# Reshaping a nanobody against a DSBA-like protein

The target was a DSBA-like thioredoxin domain-containing protein from Naviculales, possibly a single domain of it.

Target sequence: MTKQSWKIFWDLQCPFAKKNWERFPEIKKRFADQFDFSVYLTSLAFHPQAFPGQCAAKLIENFKGTDARFKFIDACYANQERYTNKALGDARMSEIDSVFCDIAKEAGILDEKFNEDFFLANVHDWTEVVKPAYEEHKIAMGYGVFGTPKHVIEDKLVLGTESSWGPDEWASIIDRLKSQ

Starting nanobody: DVQLVESGGGLVNPGGSLRLSCAASGRTSDIRVMGWFRQAPGKEREFVVAIFRGGLTYDAVSLEGRFTISRDNAKNTVYLQINSLRPEDTAVYYCASLSGSGERGIDDPNEYDYWGQGTLVTVSS

The two are predicted to dock like this:
């Protein structure tokens, strides 16, 4: 049977996206036989550090693959306090990039070639990083995602969800969506 | 489908230079990364260098910058310039292409969708 699509949209600076991320392993385990999950990063305008983090995630994905991207997203949410507006409100872009680079290093993603210097030199490459990261943002806009977390199941934006929902709450919604 | 054809291999003296070519045809608009790998006798296929569509490059640390990749977008061709050749560079050099994102990194040969037949480079001892 063909699995249904379940797109999830997160902003790395969003505390509600972090709550949804905390529940996501349980949700994925419960529903992986029915759904193909895709995680998209987007950046809300009032979260100035989110897009640099989204670019870091894209750089990592491009060179280290999607498993490393998920490791990075996990590490970012576990360290969200390091890149808040309070923490970095007046920081230069290079300081913001360094925080995400440090998070990637601490998560074990960097190596001899994909090192700090490579990361910092390339995290804002337009063609391979910034533009593709922005394409994720455009996908969010196309579905009407103007806040996070948001869920799009079979190309329909699911309204009225709570960030703290686990598998039982989602099971009820999925049953209702199937009856429509 | 993508077809890849390598050329430019041959016998060279130590310290010499060689330029390999990889011409891509077919659904080339889908290619995100073009890479070079090599396989010495009795060894596993190893990563050499890769280039993204936009020109960003990534090379293996062990090659010490002696290998330079470039791309002619109009011809859908990538080139591998090999300088300061050593006997240990003797190998069959393979071109490969990757259209999507893989689960691992671009230095893993299992991530690549299409492969050429290879071109032999022999560095005399």
């Amino acid at each position: 049977m063909t699995k249904q699509s379940w797109k999830i949209f997160w902003d790395l600076q969003c505390p509600f996206a972090k709550k949804n991320w905390e529940r996501f392993p349980e949700i994925k385990k419960r529903f992986a036989d029915q759904f193909d999950f895709s995680v998209y990063l987007t950046s809300l305008a009032f979260h100035p550090q989110a897009f640099p983090g989204q670019c870091a995630a894209k750089l990592i994905e491009n060179f280290k693959g999607t498993d490393a991207r998920f490791k990075f997203i996990d590490a970012c949410y576990a360290n969200q306090e390091r890149y808040t507006n309070k923490a970095l409100g007046d920081a230069r872009m290079s300081e913001i990039d360094s925080v995400f680079c440090d998070i990637a290093k601490e998560a074990g993603i960097l190596d001899e070639k994909f090192n700090e210097d490579f990361f910092l030199a390339n995290v804002h490459d337009w063609t391979e990083v910034v533009k593709p990261a922005y394409e994720e943002h455009k996908i969010a806009m196309g579905y009407g995602v103007f806040g996070t977390p948001k869920h799009v199941i079979e190309d329909k934006l699911v309204l009225g969800t709570e960030s703290s929902w686990g598998p039982d709450e989602w099971a009820s919604i999925i049953d209702r969506l199937k009856s429509q | 489908d993508v077809q890849l054809v390598e050329s430019g291999g041959g016998l060279v003296n130590p310290g010499g230079s060689l330029r390999l070519s990889c011409a891509a045809s077919g659904r080339t608009s889908d290619i995100r990364v073009m890479g070079w790998f090599r396989q010495a006798p009795g060894k596993e296929r190893e990563f050499v260098v890769a280039i993204f569509r936009g020109g960003l490059t990534y090379d293996a640390v062990s090659l010490e910058g002696r290998f330079t990749i470039s791309r002619d977008n109009a011809k859908n061709t990538v080139y591998l310039q090999i300088n300061s050749l050593r006997p240990e560079d003797t190998a069959v050099y393979y071109c490969a292409s990757l259209s999507g994102s893989g689960e691992r990194g671009i230095d893993d040969p299992n991530e690549y969708d299409y492969w050429g037949q290879g071109t032999l480079v022999t560095v005399s001892s």

The site centred on target Phe63, in a helical stretch running through Asp67, and included Lys113, Phe118 and Glu128. The binder's CDR2 packed around Phe63, while CDR3 hydrogen-bonded to the neighbouring backbone. Numbering is sequential along each chain, not by antibody convention. All structures and binding effects here were computed, not measured.

## 1. Arg53→Lys and Arg104→Pro

Binder Arg53 grazed target Glu128, and binder Arg104 grazed Lys64 and Gly65. Replacing both greatly impaired predicted binding, so the starting design remained the template, the best design so far. No reliable complex emerged. Proline may have distorted the CDR3 backbone, though its effect was not isolated.

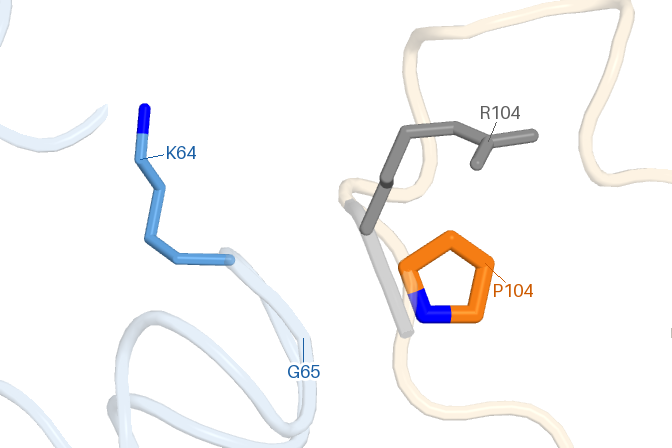
Arg104→Pro near target Lys64 and Gly65, with the old side chain gray, the new one orange and target residues blue. These views use one predicted model apiece and draw its polar contacts as dashes; only those that persist from model to model count as bonds in the text.

## 2. Ser101→Pro and Glu103→Gln

Binder Ser101 rested on target Glu61, and binder Glu103 made a backbone hydrogen bond with Asp67. Following the substitutions, predicted binding was enhanced, and this mutant became the template. Pro101 had no consistent contact, but Gln103 packed on Asp67 and added a backbone bond to Thr66. Removing a negative charge beside Asp67 may have helped, as might stiffening the loop.

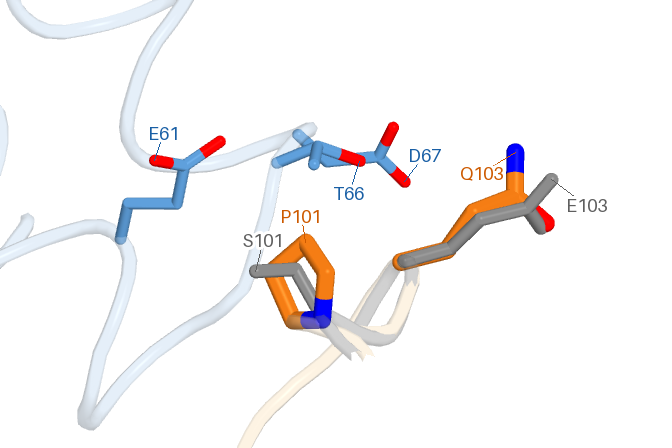
Ser101→Pro and Glu103→Gln with target Glu61, Thr66 and Asp67.

## 3. Phe52→Leu and Gln103→Arg

Binder Phe52 touched target Asn62, Phe63 and Glu128, while Gln103 lay along Thr66 and Asp67. The prediction for binding was favorable, and both substitutions were carried forward. Leu52 gave up Asn62. Arg103 lost the Thr66 bond but formed a salt bridge with Asp67, a plausible source of the gain, although leucine may have contributed.

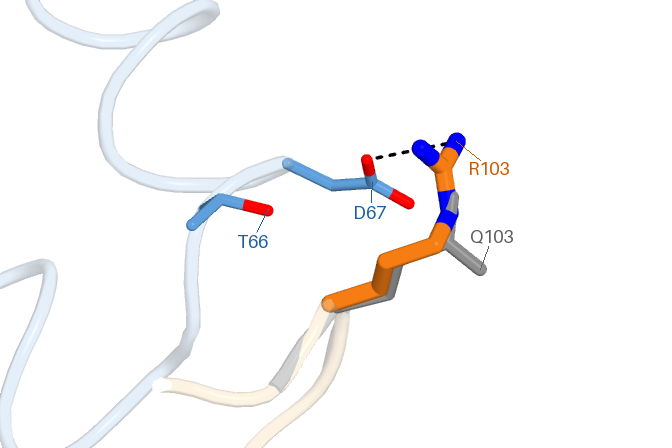
Gln103→Arg with target Thr66 and Asp67.

## 4. Leu52→Val and Asp59→Leu

Binder Leu52 sat against target Phe63 and Glu128. Binder Asp59, originally salt-bridged to Lys113, now only brushed it. The computed effect on binding was essentially null, and the template stood. Val52 kept both contacts, suggesting that a smaller hydrophobe sufficed. Leu59 remained peripheral, while Lys113 traded binder Val61 for Phe47 and Ala60.

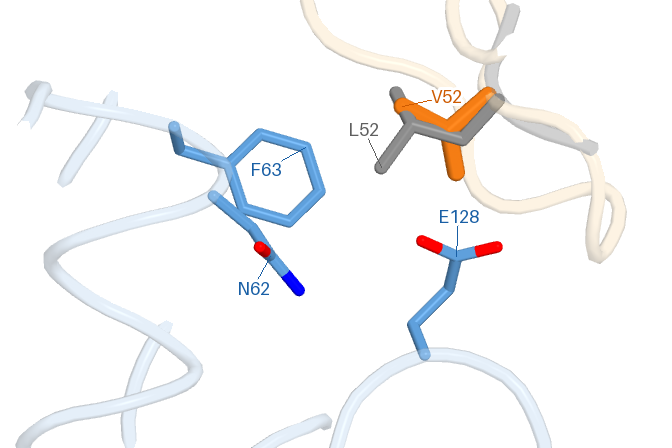
Leu52→Val with target Asn62, Phe63 and Glu128.

## 5. Arg103→Tyr and Ile106→Val

Binder Arg103 paired with target Asp67, and Ile106 held Phe63 through packing and a backbone bond. Predicted binding fell far below the template's. Val106 kept its contacts, but Tyr103 retained only the backbone bond. Losing the salt bridge and packing on Asp67 probably outweighed new CDR2 contacts with target Asn62 and Asp111.

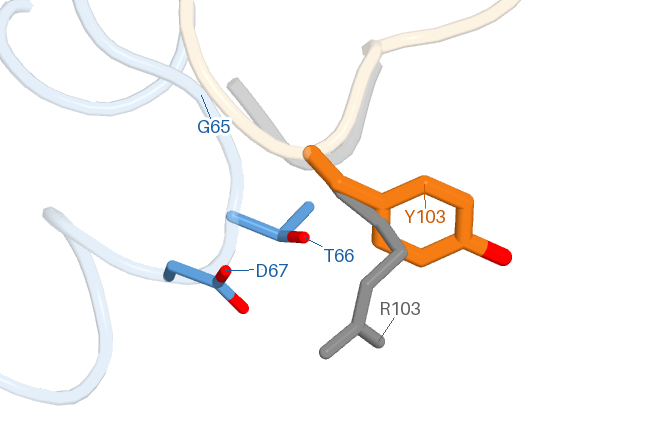
Arg103→Tyr with target Gly65, Thr66 and Asp67.

## 6. Pro101→Gly and Arg103→Phe

In this template, binder Pro101 leaned on target Glu61 and Thr66, near Arg103's salt bridge. Changing both severely impaired modelled binding and left no dependable pose. Glycine could have loosened the loop, while phenylalanine offered Asp67 no complementary charge.

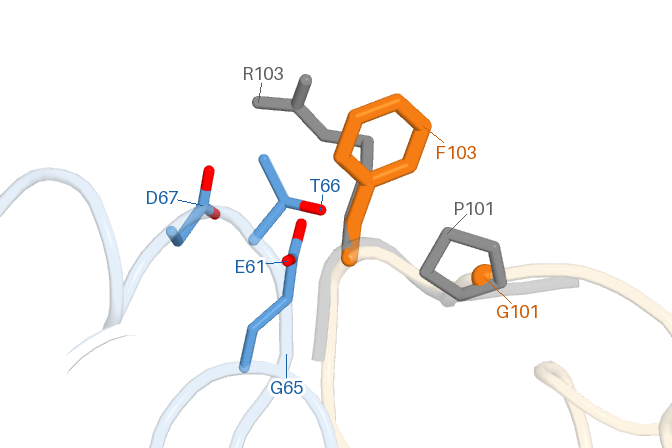
Pro101→Gly and Arg103→Phe with target Glu61, Thr66 and Asp67.

## 7. Leu56→Phe and Asp59→Gly

Binder Leu56 contacted target Phe63, Asn122 and Glu128, and Asp59 skimmed Lys113. After the substitutions, predicted binding was reduced. Phe56 additionally reached Phe118, but binder Val61 lost target Glu112. The ring may have fitted awkwardly, or glycine may have made CDR2 too flexible.

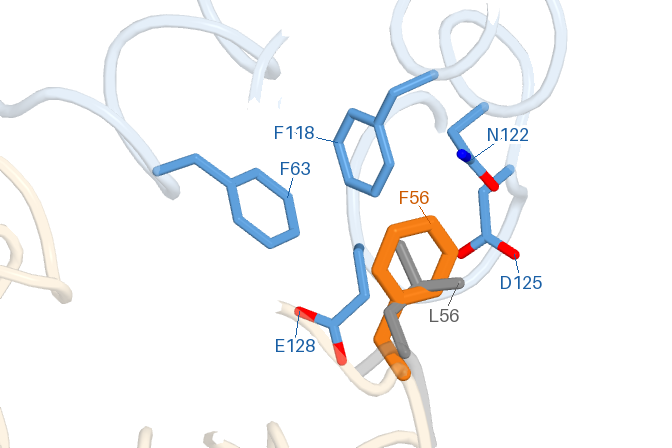
Leu56→Phe with target Phe63, Phe118, Asn122 and Glu128.

## 8. Arg103→Leu and Ile106→Leu

Binder Arg103 and Ile106 engaged target Asp67 and Phe63, respectively. The computed verdict on binding was strongly unfavorable. Leu106 preserved the Phe63 contacts, whereas Leu103 kept only its backbone bond. As in mutant 5, this pointed to the missing arginine, without excluding a shape preference at 106.

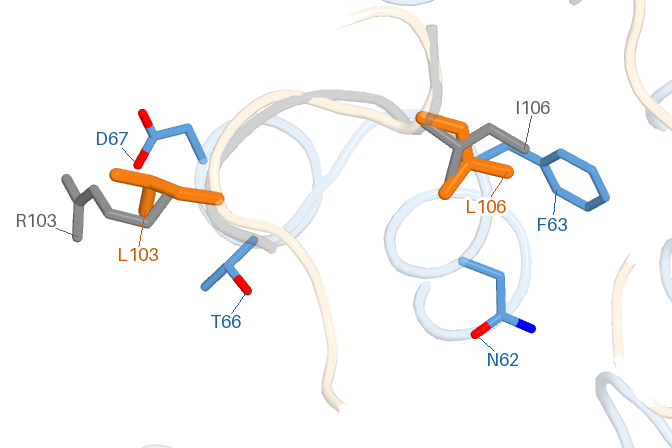
Arg103→Leu and Ile106→Leu with target Phe63 and Asp67.

## 9. Leu56→Phe and Pro101→Gly

Binder Leu56 lay among target Phe63, Asn122 and Glu128, and Pro101 against Glu61 and Thr66. The predicted effect on binding was very unfavorable, and the mutant could not be placed reliably. Phe56 had accompanied a smaller loss in mutant 7, so flexibility at Gly101 was the likelier cause of the extra damage.

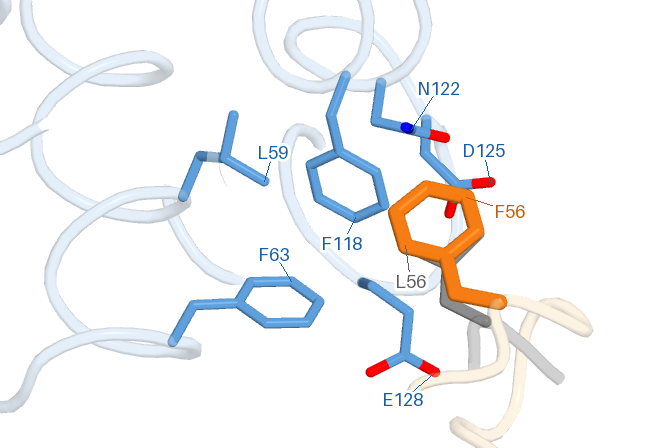
Leu56→Phe with target Phe63, Phe118, Asn122 and Glu128.

## 10. Leu52→Pro and Asp59→Ser

Binder Leu52 packed against target Phe63 and Glu128, with Asp59 at the fringe of Lys113. Predicted binding stayed about level with the template, which was retained. Pro52 and Ser59 reproduced those contacts, again suggesting that 52 accepted compact nonpolar residues and that the charge at 59 was dispensable.

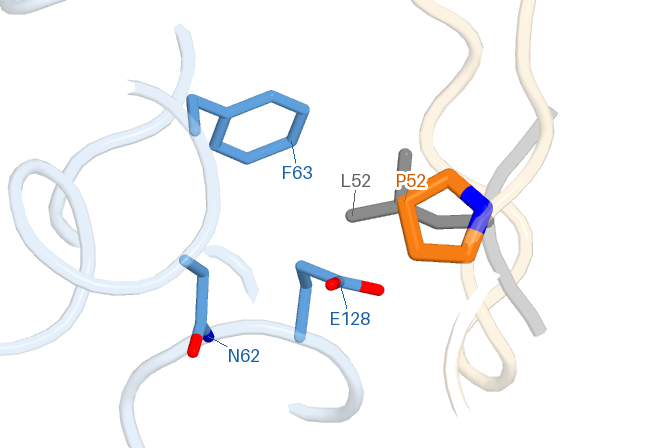
Leu52→Pro with target Asn62, Phe63 and Glu128.

## 11. Leu52→Glu and Ile106→Val

Both original binder residues touched target Phe63, and Leu52 also met Glu128. Replacing them sharply impaired predicted binding, leaving no trustworthy complex. A carboxylate between an aromatic ring and another carboxylate was probably costly, although Val106 had also featured in an earlier loss.

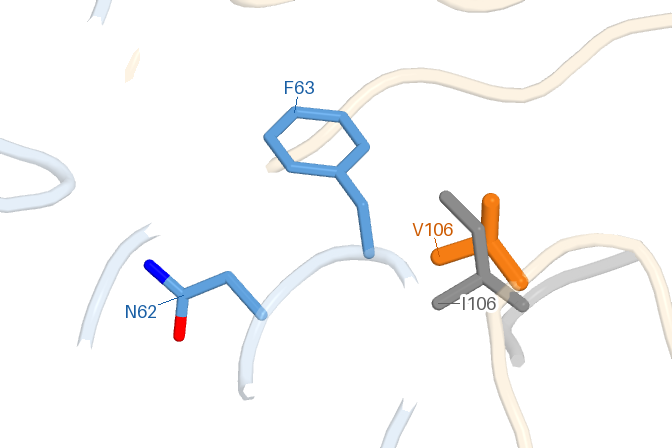
Ile106→Val, overlaid on the template's pose, with target Asn62 and Phe63.

## 12. Leu52→Pro and Pro101→Ile

Binder Leu52 contacted target Phe63 and Glu128, while Pro101 contacted Glu61 and Thr66. With these substitutions, modelled binding was greatly reduced, and the pose was uncertain. Because mutant 10 had tolerated Pro52, suspicion fell on the bulk of Ile101 or on the combination.

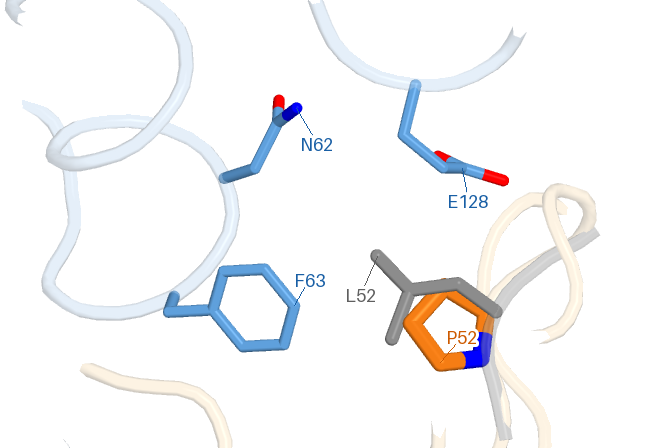
Leu52→Pro, overlaid on the template's pose, with target Asn62, Phe63 and Glu128.

## 13. Leu52→Phe and Arg104→Pro

Binder Leu52 rested on target Phe63 and Glu128, whereas Arg104 scarcely reached Lys64 and Gly65. The binding prediction was heavily unfavorable, with no credible pose. Earlier templates had accommodated Phe52, so Pro104 was again the suspect, perhaps because it restricted the backbone between hydrogen-bonded neighbours.

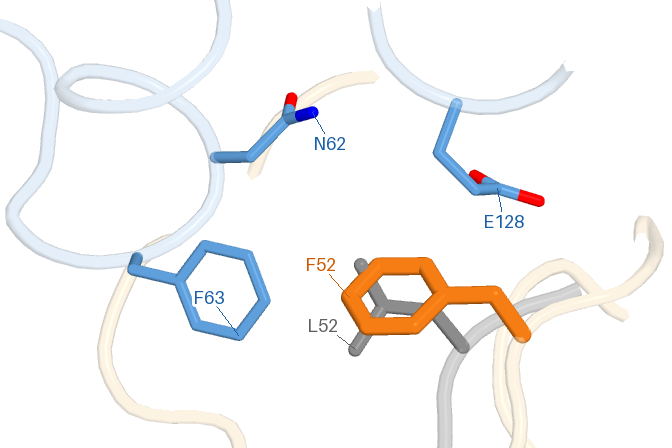
Leu52→Phe with target Asn62, Phe63 and Glu128.

## 14. Leu56→Ile and Tyr58→Leu

Binder Leu56 touched target Phe63, Asn122 and Glu128, and Tyr58 covered Phe63, Lys113, Phe114 and Phe118. The computed effect on binding was favorable, making this the template. Ile56 added Phe118 and Asp125, Leu58 relinquished Phe114, and binder Phe47 met Lys113. The two aliphatic side chains may together have fitted the aromatic patch more snugly.

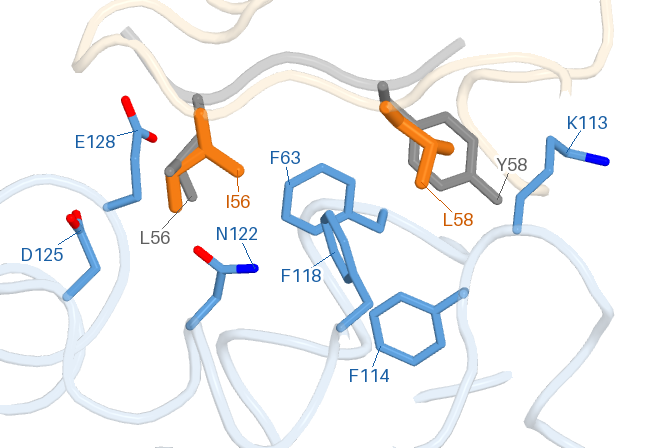
Leu56→Ile and Tyr58→Leu with target Phe63, Lys113, Phe114, Phe118 and Asp125.

## 15. Asp59→Leu and Pro101→Val

Binder Asp59 hardly touched target Lys113, and Pro101 sat on Glu61 and Thr66. Predicted binding rose above the template's, and both substitutions were kept. Leu59 stayed marginal and Val101 packed only on Glu61, so the contacts did not explain the gain.

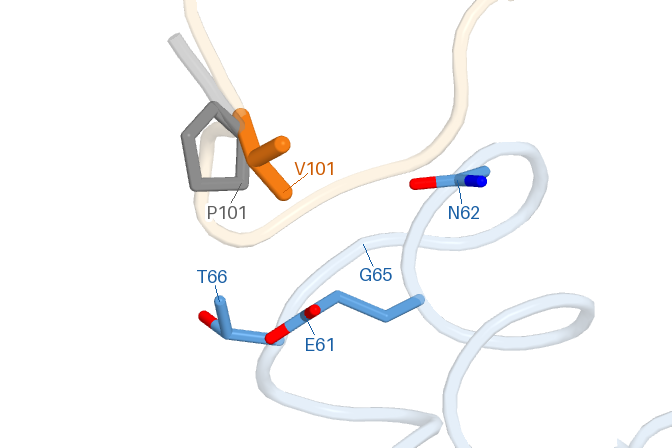
Pro101→Val with target Glu61 and Thr66.

## 16. Arg103→Tyr and Gly105→Ser

Binder Arg103 made its salt bridge and backbone bonds to target Thr66 and Asp67, while Gly105 bonded to the Lys64 backbone. Changing both greatly impaired predicted binding, and the template stood. No reliable arrangement was found. Tyrosine removed the charge pair, and serine may have resisted a conformation open to glycine.

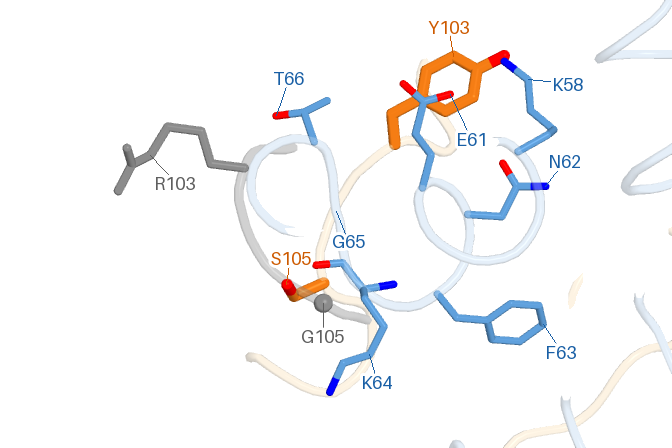
Arg103→Tyr and Gly105→Ser, overlaid on the template's pose, with target Lys64, Gly65 and Thr66.

## The resulting design

Mutant 15 was the best overall, with predicted binding far better than the starting design's. It carried Phe52→Leu, Leu56→Ile, Tyr58→Leu, Asp59→Leu, Ser101→Val and Glu103→Arg.

Final sequence: DVQLVESGGGLVNPGGSLRLSCAASGRTSDIRVMGWFRQAPGKEREFVVAILRGGITLLAVSLEGRFTISRDNAKNTVYLQINSLRPEDTAVYYCASLSGVGRRGIDDPNEYDYWGQGTLVTVSS

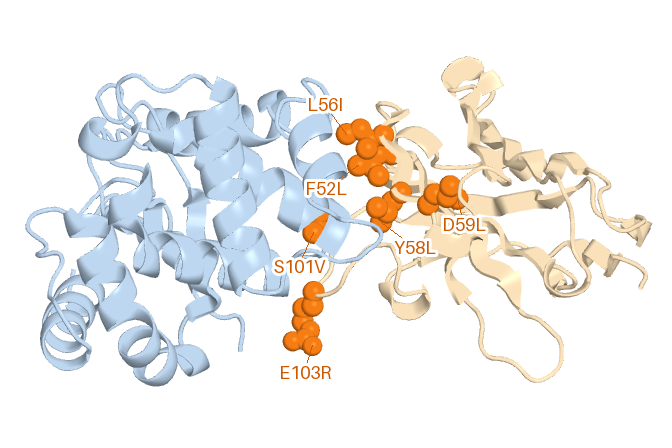
The final complex, with the target pale blue, the binder pale orange and side chains differing from the start as orange spheres.

In this confidently modelled interface, binder Arg32 also hydrogen-bonded to the backbone of target Asn62, and the backbone of binder Arg53 and Gly54 bonded to Glu128. Binder Asp107 formed a salt bridge with target Lys113, despite lying near the like-charged Asp111.

Because substitutions came in pairs, preferences at single positions remained inferences. In CDR2, the predictions favored aliphatic side chains around target Phe63 and Phe118: leucine at 52, with valine or proline apparently tolerated, isoleucine at 56 and leucine at 58. Position 59 needed no charge. In CDR3, they favored arginine at 103 facing target Asp67, valine or proline at 101, and retaining Gly102, Gly105 and Ile106, whose backbone bonds ran along the target.

The predictions argued against an acid at binder position 52, phenylalanine at 56, glycine or isoleucine at 101, and aromatic or aliphatic replacements for Arg103. They also disfavored proline at 104, where a residue with almost no target contact still appeared to shape the binding loop.